# A helical minibinder against the kinetochore protein SPC25

The starting design is an 84-residue minibinder that rests its third and fourth helices against SPC25 from Clytia hemisphaerica.

Target sequence: MFSATSCDDIDTLITQGQKKQCNFSNWTEQSRDFLLKQKTSRILETQKNQEDMKQIQQETKEFIKISKITEFSNAQANDIKCLSEELVKLKAQSWQKNLLSKTKAEKLEENQNTVKQKSEEVADTEKNVAKHLEKLEKGLSFFEEHLGLKVLSNPDDHLTFKFTKIDEMNQDKEFSFNLAVEGSPGKYTVSDYSVSIPDLEVSVQELNEGNDLKKFICFMRNSFKKSTTVQQ

Starting binder: DKDKDFDKDKDKDYSEEEVEKIANEFYDEILEAMQAGDWDKAVDLLTSFIKFLAKHSKDPNVWMGALAVVVNVLKLLKFMEKAL

A model of the two together, with the target as the first chain:
């Protein structure tokens, strides 16, 4: 009596075992294929990431290079601007100094011309005064002949009066005095008289009050004459 | 110069009054020239006056008057020389 309770025989068990082994082999091959696809995908992804990284690195280097060049170019532009502004200031200062120098040179030339002109005027006046003095001095010899009186012009603004023909016993004997104008206002002073003269101070005062040189010179001559008649 | 020639063409004796009158005319003209600053005219007039007196006068009083004028002119010229 065959037991039908154990599901029909060894052939069913063998077929089940073969299916399990086939399923295992299929699962193993599918797993291998899946792992190979995953490996291939990771390699491609890694290659792409490496290429992208190289691209980013190259672009970063270019941006850094451009940034450094731009920064240097901006610094140079600022330096040029500062130097240009300084050059404008220096040009303005130079122009102002040149204008001032020109004005001072013009003033100096004007002053030099004025000094030259005044110097020539003084020289002409000196020449004319010397000419007039020479003419008058040539005329003084007539007074010696006609009055017995010699008038000398001294360097110290004194006039020296020398009388002759006073002493009857010695007609060549000289009697003299000096006349000067001193002070402000000018006053006559008499000095270096050859003999003592009575009332000289009174006569000098009268000369200064009346300005009568003729009277004073006559007084001096008469006083010198009186001195010869009393003491000799 | 408007004045007459008091020199060379005249061989005449001037009276004391005529000499004084001429002298006074010289004094006025010399003073006028000096006041105008015309030193050439003043000196020439004074020189002419002295020459006139030399020819026509021996009067000491007239000569003393001329001397006083000369002394005043010399005094002023010396002052101008010093002021330069």
């Amino acid at each position: 009596m065959f037991s039908a309770t154990s599901c029909d025989d060894i052939d069913t068990l063998i077929t089940q075992g073969q299916k399990k082994q086939c399923n295992f082999s299929n699962w193993t091959e599918q797993s291998r294929d899946f792992l190979l696809k995953q490996k291939t995908s990771r390699i491609l992804e890694t290659q792409k990431n490496q290429e992208d990284m190289k691209q980013i690195q190259q672009e970063t280097k270019e941006f850094i290079k451009i940034s450094k060049i731009t920064e240097f170019s901006n610094a140079q532009a600022n330096d040029i601007k500062c130097l240009s502004e300084e050059l404008v200031k220096l040009k303005a200062q130079s122009w102002q100094k040149n204008l001032l120098s020109k004005t001072k040179a013009e003033k100096l030339e004007e002053n030099q011309n004025t000094v030259k002109q005044k110097s020539e005027e003084v020289a002409d006046t000196e020449k004319n005064v010397a000419k007039h003095l020479e003419k008058l001095e040539k005329g003084l010899s007539f007074f010696e002949e006609h009055l017995g009186l010699k008038v000398l012009s001294n360097p110290d603004d004194h006039l020296t009066f020398k009388f002759t023909k006073i002493d009857e016993m010695n007609q060549d004997k000289e009697f003299s005095f000096n006349l000067a104008v001193e002070g402000s206002p000018g006053k006559y002073t008499v000095s270096d008289y050859s003999v003592s003269i009575p009332d000289l101070e009174v006569s000098v005062q009268e000369l200064n009050e009346g300005n009568d040189l003729k009277k004073f010179i006559c007084f001096m001559r008469n006083s010198f004459k009186k001195s010869t008649t009393v003491q000799q | 110069d408007k004045d007459k020639d008091f020199d060379k063409d005249k061989d005449k004796d001037y009276s004391e009054e005529e000499v004084e009158k001429i002298a006074n005319e010289f004094y006025d003209e010399i003073l006028e020239a000096m006041q105008a600053g015309d030193w050439d005219k003043a000196v020439d007039l004074l020189t002419s006056f002295i020459k006139f007196l030399a020819k026509h006068s021996k009067d000491p009083n007239v000569w003393m008057g001329a001397l006083a004028v000369v002394v005043n002119v010399l005094k002023l010229l010396k002052f101008m020389e010093k002021a330069l």

The binder's third helix follows the target from Lys131 to Phe143, with binder Asp40 and Asp44 pairing with target Lys131 and Lys135. Its fourth helix lays Trp63, Met64, Leu67, Val70, Val71 and Leu74 across a hydrophobic target surface that includes Leu136, Phe143, Leu147, Phe161 and Ile217.

All structures here are computed, and each verdict on binding is a prediction from a modeled interface, not a measurement. Every round mutates the template, meaning the best design so far, and is compared with it.

## Round 1: I50L + G65D + L67I

Binder Ile50 rests on target Phe142 and Phe143, Gly65 grazes target Lys214, and Leu67 sits among target Phe143, Leu147, Leu149 and Ile217. Together, the mutations are predicted to weaken binding, and the template stays.

No reliable pose emerges. Leucine and isoleucine branch at different carbons, so either swap could spoil a close fit, but the added aspartate may also be responsible.

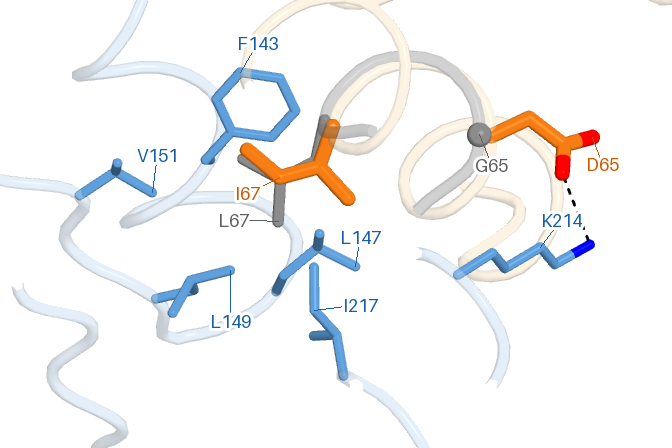
L67I and G65D near target Phe143, Leu147, Leu149, Lys214 and Ile217, with old side chains gray, new ones orange and target residues blue. In every panel, a dashed line is a polar contact in that particular model; the text goes by what most predictions agree on, which may be fewer bonds.

## Round 2: N61D

Binder Asn61 makes a backbone hydrogen bond with target Lys214. The computed verdict on N61D is steady binding, and it is not kept.

Asp61 makes the same bond. A backbone interaction can survive a change of side chain, and the new charge gains no salt bridge.

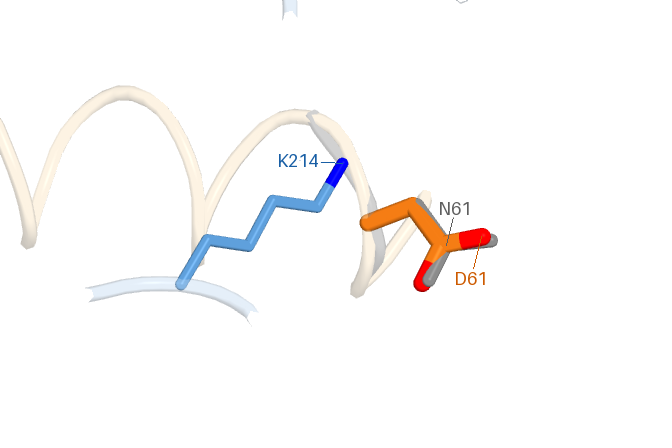
N61D beside target Lys214, with the old binder laid onto the new pose.

## Round 3: T47Q + A54D

Binder Thr47 has no persistent partner on the target, while Ala54 touches target Phe142. The prediction is greatly enhanced binding, and this variant becomes the template.

Gln47 lies against target Lys135 and hydrogen-bonds to its backbone. Asp54 keeps the Phe142 contact and adds a hydrogen bond to target His146. These longer polar side chains probably anchor the third helix, outweighing Asp54's closeness to the like charge of target Glu145. Elsewhere, binder Lys82 stops packing against target Asp157. Neither mutation is tested alone, so they share the credit.

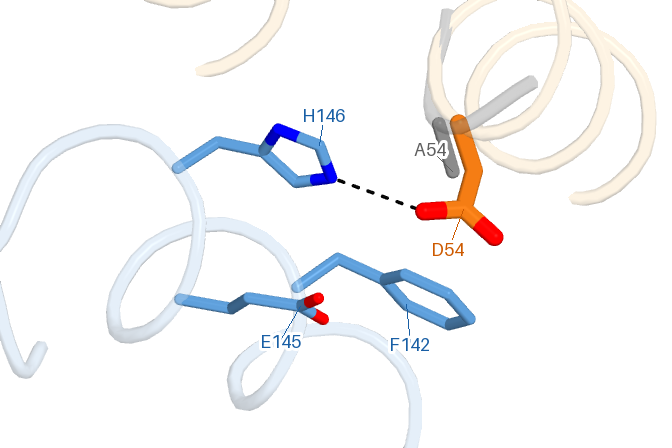
A54D among target Phe142, Glu145 and His146, with the old binder laid onto the new pose.

## Round 4: V71F + K82Y

Binder Val71 nestles against target Leu159, Phe161 and Leu213, and Lys82 forms a salt bridge with target Asp157. It would seem that the pair leaves predicted affinity far lower, so the template stands.

The complex cannot be modeled with confidence. A phenyl ring may be too large for the valine's site, though tyrosine also gives up the charge pairing.

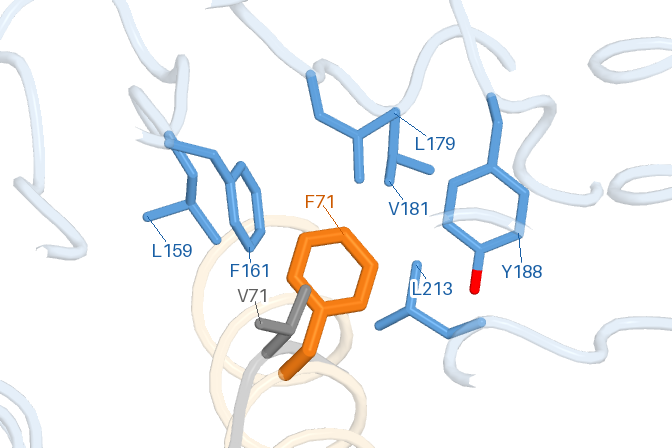
V71F among target Leu159, Phe161, Tyr188 and Leu213.

## Round 5: K82N

This mutation alters only binder Lys82, the salt-bridge partner of target Asp157. It leaves predicted binding about as it is and is not adopted.

Asn82 packs against Asp157 and hydrogen-bonds to it, while binder Asn24 and Tyr27 pick up contacts with target Gly17 and Lys20. The salt bridge appears replaceable, which points suspicion in round 4 toward the bulky rings.

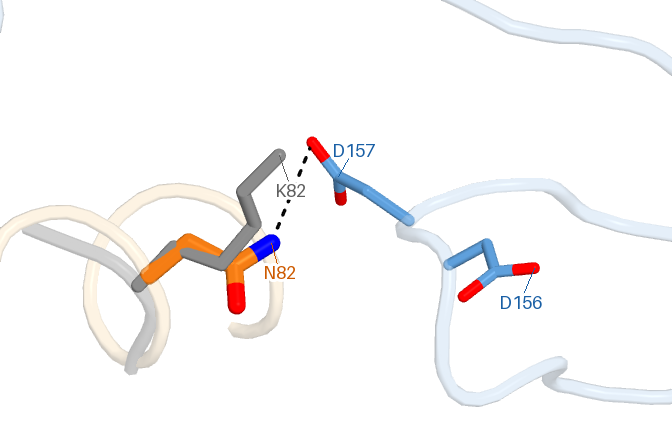
K82N beside target Asp156 and Asp157.

## Round 6: L67M + V71L

Binder Leu67 contacts target Phe143, Leu147, Leu149 and Ile217, and Val71 contacts target Leu159, Phe161 and Leu213. The modeled verdict is worsened binding, and both original residues stay.

Met67 reaches target Val151 but loses Leu147 and Ile217, while Leu71 retains only Phe161. Both replacements are hydrophobic, so this surface seems to select for shape as well.

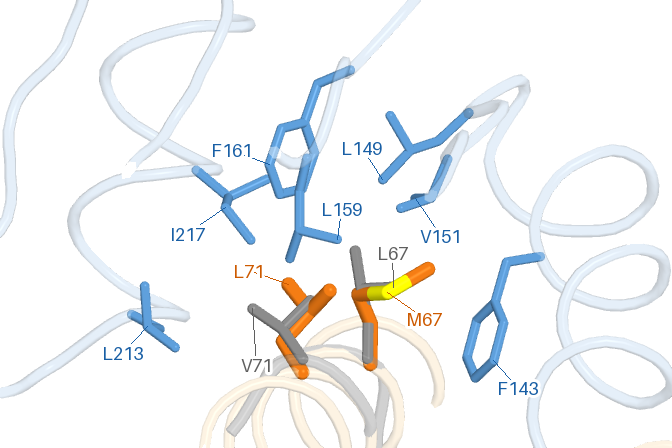
L67M and V71L against target Phe143, Leu149, Val151, Leu159, Phe161 and Leu213.

## Round 7: F79Y

Binder Phe79 leans on Arg32, Leu35 and Leu36 in the target's N-terminal region. The predicted call is that F79Y does little to binding, and the template is unchanged.

Tyr79 holds no lasting contact with the target. Since that loss costs so little, the original packing is probably peripheral.

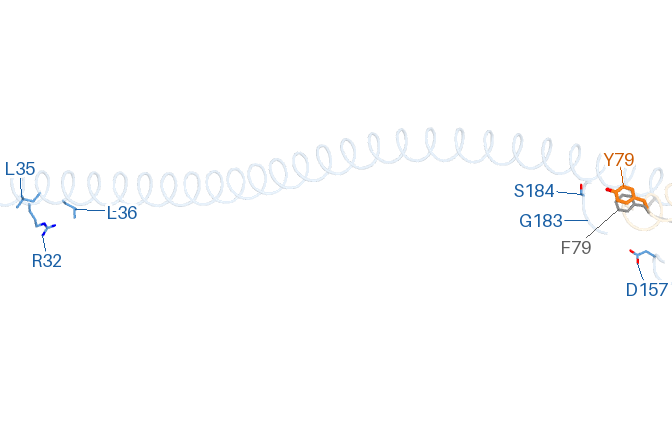
F79Y near target Arg32, Leu35 and Leu36.

## Round 8: N72H

Binder Asn72 touches target Phe24 and hydrogen-bonds to target Ser25 and Thr28. N72H seems to leave computed affinity where it was, and is set aside.

His72 contacts target Ser25 and Leu213 and hydrogen-bonds to target Tyr188. One set of polar partners is apparently traded for another of similar value.

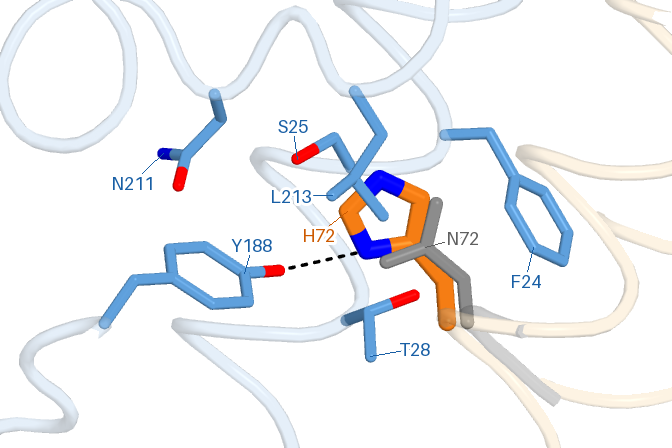
N72H among target Phe24, Ser25, Thr28, Tyr188 and Leu213.

## Round 9: A66N + L77A

Binder Ala66 sits against target Phe143, and Leu77 against target His132 and Leu133. This combination sharply weakens predicted binding and is dropped.

There is no dependable pose to inspect. Asparagine brings a polar amide to an aromatic face, and alanine removes most of leucine's packing surface. Either could account for the loss.

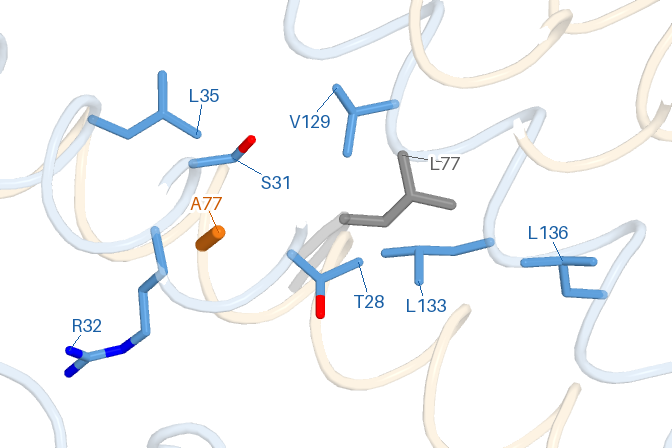
L77A near target Val129, Leu133 and Leu136, with the variant laid onto the earlier design's pose.

## Round 10: K78R

Binder Lys78 hydrogen-bonds to target Ser153 and the backbone of Asn154, and touches target Asp157. The predicted verdict is steady binding, so lysine remains.

Arg78 bonds to Ser153, packs against target Leu133 and forms a salt bridge with target Glu137, but gives up Asn154 and Asp157. Binder Tyr27 also meets target Lys20. The gains and losses plausibly cancel.

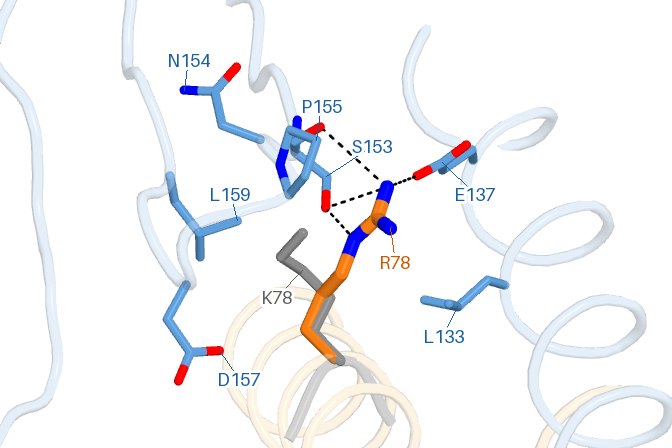
K78R among target Leu133, Glu137, Ser153, Asn154 and Asp157.

## Round 11: G65A

In the template, binder Gly65 makes a backbone hydrogen bond with target Gln21. The computed call is essentially no effect on binding, and G65A is not carried forward.

Ala65 keeps the bond and touches target Gln21 and Lys214, while binder Lys78 and Lys82 gain packing against target Leu159 and Asp157. There appears to be room for a methyl group, but little reward.

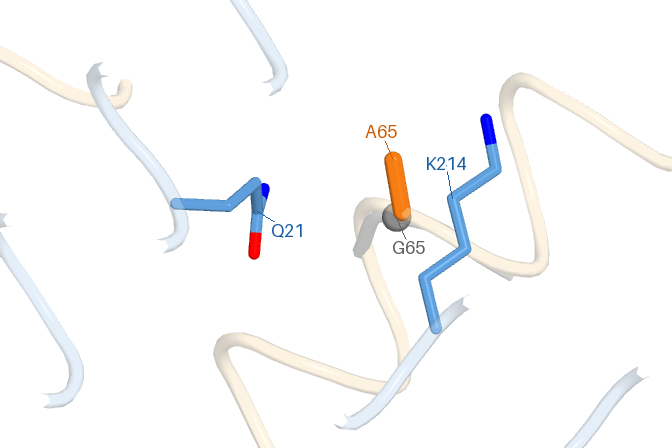
G65A between target Gln21 and Lys214.

## Round 12: E81R

Binder Glu81 lies against target Leu133. It would seem that E81R leaves predicted affinity higher, and it enters the template.

Arg81 touches the same leucine, so the contacts do not explain the gain. One possibility is that a positive charge better suits a neighborhood containing target Asp157.

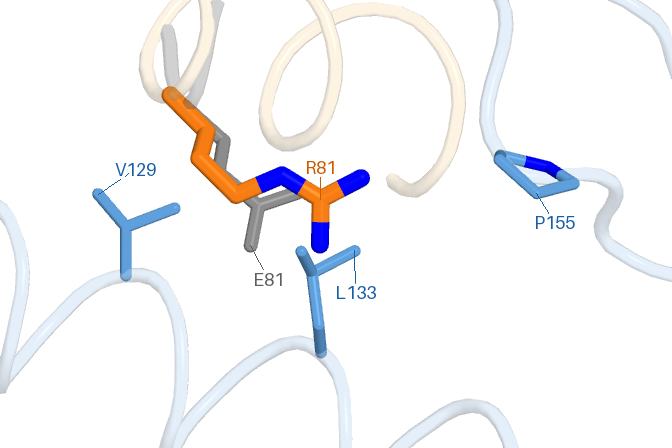
E81R near target Val129, Leu133 and Pro155.

## Round 13: V43Q + N72V + K82N

Binder Val43 packs against target His132, Lys135 and Leu136. Binder Asn72 now hydrogen-bonds to target Ser25 and Tyr188, and Lys82 only brushes target Lys39 and Asp157. The mutations are predicted to weaken binding severely, and none is kept.

No trustworthy pose results. K82N alone makes little difference in round 5, so the likelier causes are a polar glutamine in a packed site or a valine unable to make Asn72's side-chain hydrogen bonds.

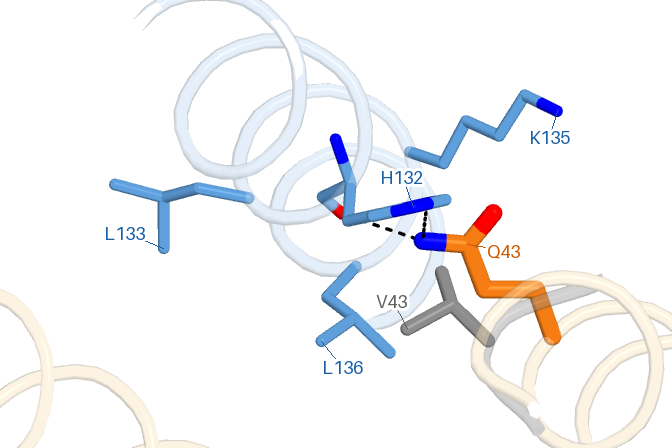
V43Q against target His132, Leu133, Lys135 and Leu136.

## Round 14: M34A + N72T + R81M

Binder Met34 contacts target Phe24 and Trp27, Asn72 bonds to target Ser25 and Tyr188, and Arg81 rests on target Leu133. The modeled verdict is much worse binding, and the template holds.

The binder finds no convincing placement. The variant trims a hydrophobic side chain, introduces a beta-branched residue into a helix and removes the recently gained charge, and these effects cannot be separated.

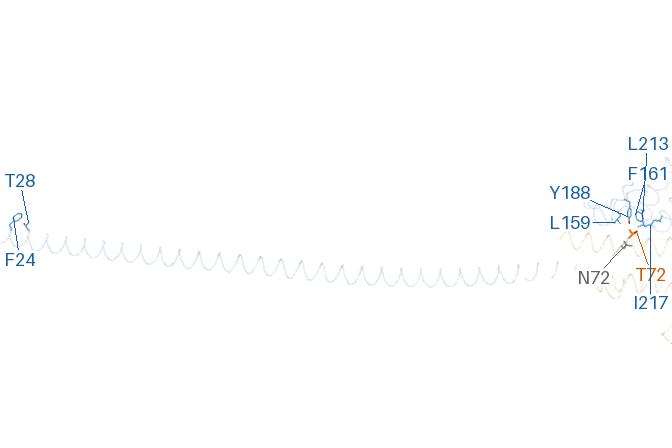
N72T near target Phe24, Thr28, Tyr188 and Leu213.

## Round 15: E20K + I30L + I50G

Binder Glu20 touches target Leu13, Ile30 touches target Phe24, and Ile50 covers target Phe142 and Phe143. The prediction is greatly reduced binding, so the variant is discarded.

Its pose is too uncertain to read. Glycine is a natural suspect, since it both uncovers the aromatic pair and loosens a helix, but the other mutations may contribute.

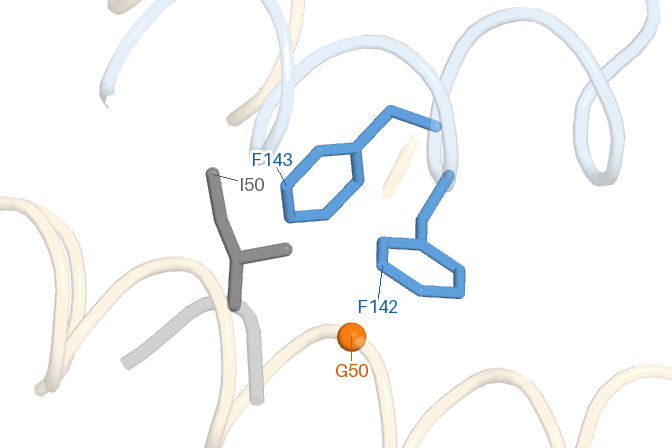
I50G beside target Phe142 and Phe143.

## Round 16: L67Y + F79E

Binder Leu67 packs among target Phe143, Leu149 and Ile217, and Phe79 against target Arg32, Leu35 and Leu36. The pair appears to leave computed affinity far lower and is not retained.

No confident model of the complex emerges. Round 7 suggests that Phe79's contacts are dispensable, so crowding by Tyr67 is the likelier cause, although the glutamate's charge cannot be excluded.

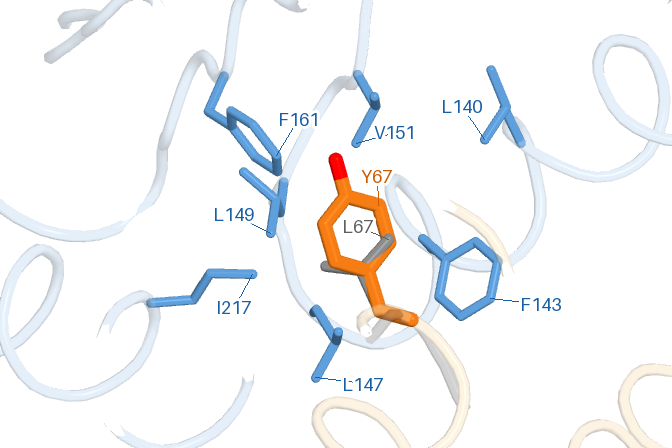
L67Y among target Phe143, Leu147, Leu149 and Ile217, with the variant laid onto the earlier design's pose.

## Round 17: A83L + L84W

Binder Ala83 skims target Lys39 and Arg42, while the terminal Leu84 rests on target Val122, Thr125 and Glu126. These mutations weaken predicted binding, and the template stays.

Leu83 contacts target Leu35 and Lys39, and Trp84 keeps the old leucine's partners. The contacts do not account for the decline, but extra bulk at this end brings no evident benefit.

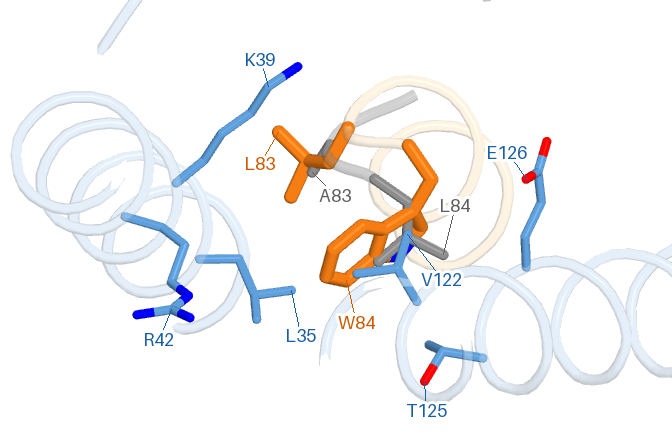
A83L and L84W near target Leu35, Lys39, Arg42, Val122, Thr125 and Glu126.

## Round 18: N72K + K75F + F79Q

Binder Asn72 bonds to target Ser25 and Tyr188. Binder Lys75 lies on target Val181 and Tyr188, hydrogen-bonding to the latter, and Phe79 contacts target Arg32, Leu35 and Leu36. The computed verdict is improved binding, and all three mutations are adopted.

Phe75 spreads across target Leu159, Leu179, Ala180, Val181 and Tyr188. Lys72 packs against target Leu213 and bonds to the backbone of Asn211, while Gln79 only grazes target Val181 and Gly186. Binder Leu74 gains target Leu159, and Leu77 loses target Val129. An aromatic ring on this largely nonpolar patch is a plausible source of the gain, though no variant isolates it.

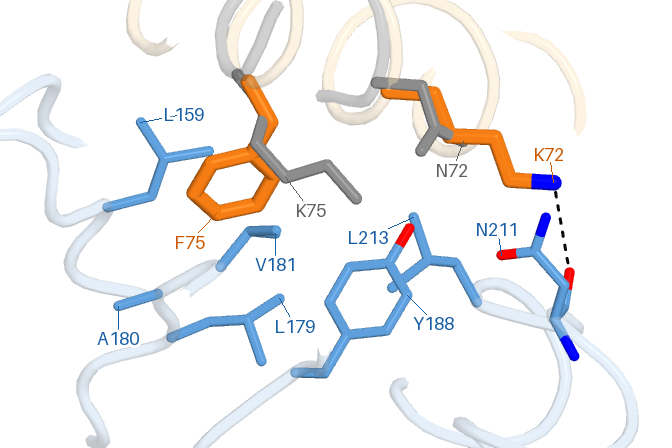
K75F and N72K against target Leu159, Leu179, Val181, Tyr188, Asn211 and Leu213.

## What the target asks of a binder

The best design carries T47Q + A54D + N72K + K75F + F79Q + E81R. It has a confidently modeled interface and is predicted to bind far better than the start.

Final binder: DKDKDFDKDKDKDYSEEEVEKIANEFYDEILEAMQAGDWDKAVDLLQSFIKFLDKHSKDPNVWMGALAVVVKVLFLLKQMRKAL

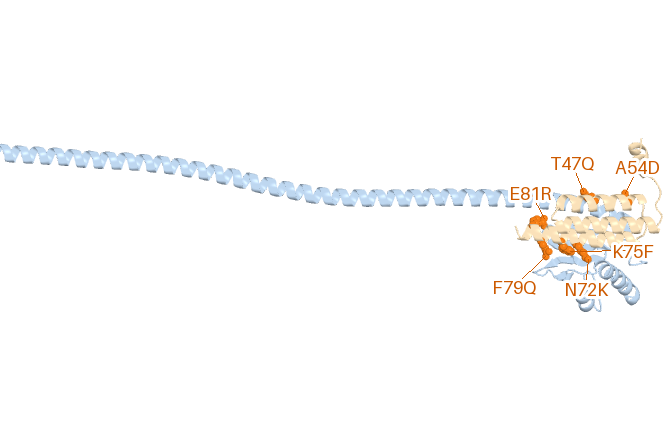
The final complex, with the target pale blue, the binder pale orange and side chains that differ from the start as orange spheres.

The predictions favor a closely fitted hydrophobic center. Binder Ile50, Trp63, Met64, Ala66, Leu67 and Val70 cover the region around target Phe143 and Leu147, while Val71 and Phe75 extend the packing onto the target's strands. Binder Val43, Leu46, Leu74 and Leu77 line the target helix around His132 and Leu136.

Around that center, they favor polar side chains that reach a partner. Binder Asp40 and Asp44 pair with target Lys131 and Lys135, Gln47 and Asp54 bond to the Lys135 backbone and His146, and Lys72 and Lys78 bond to the Asn211 backbone and Ser153. In the final model, binder Arg81 also forms a salt bridge with target Asp157 and bonds to the Pro155 backbone. Binder positions 61, 65, 78, 79 and 82 accept modest substitutions with little predicted effect.

The predictions argue against reshaping binder Leu67 or Val71, shrinking Ile50 or Leu77, making Val43 or Ala66 polar, and enlarging the last two residues. Each of these cautions comes from combined mutations, so they describe a pattern more securely than any single residue's role.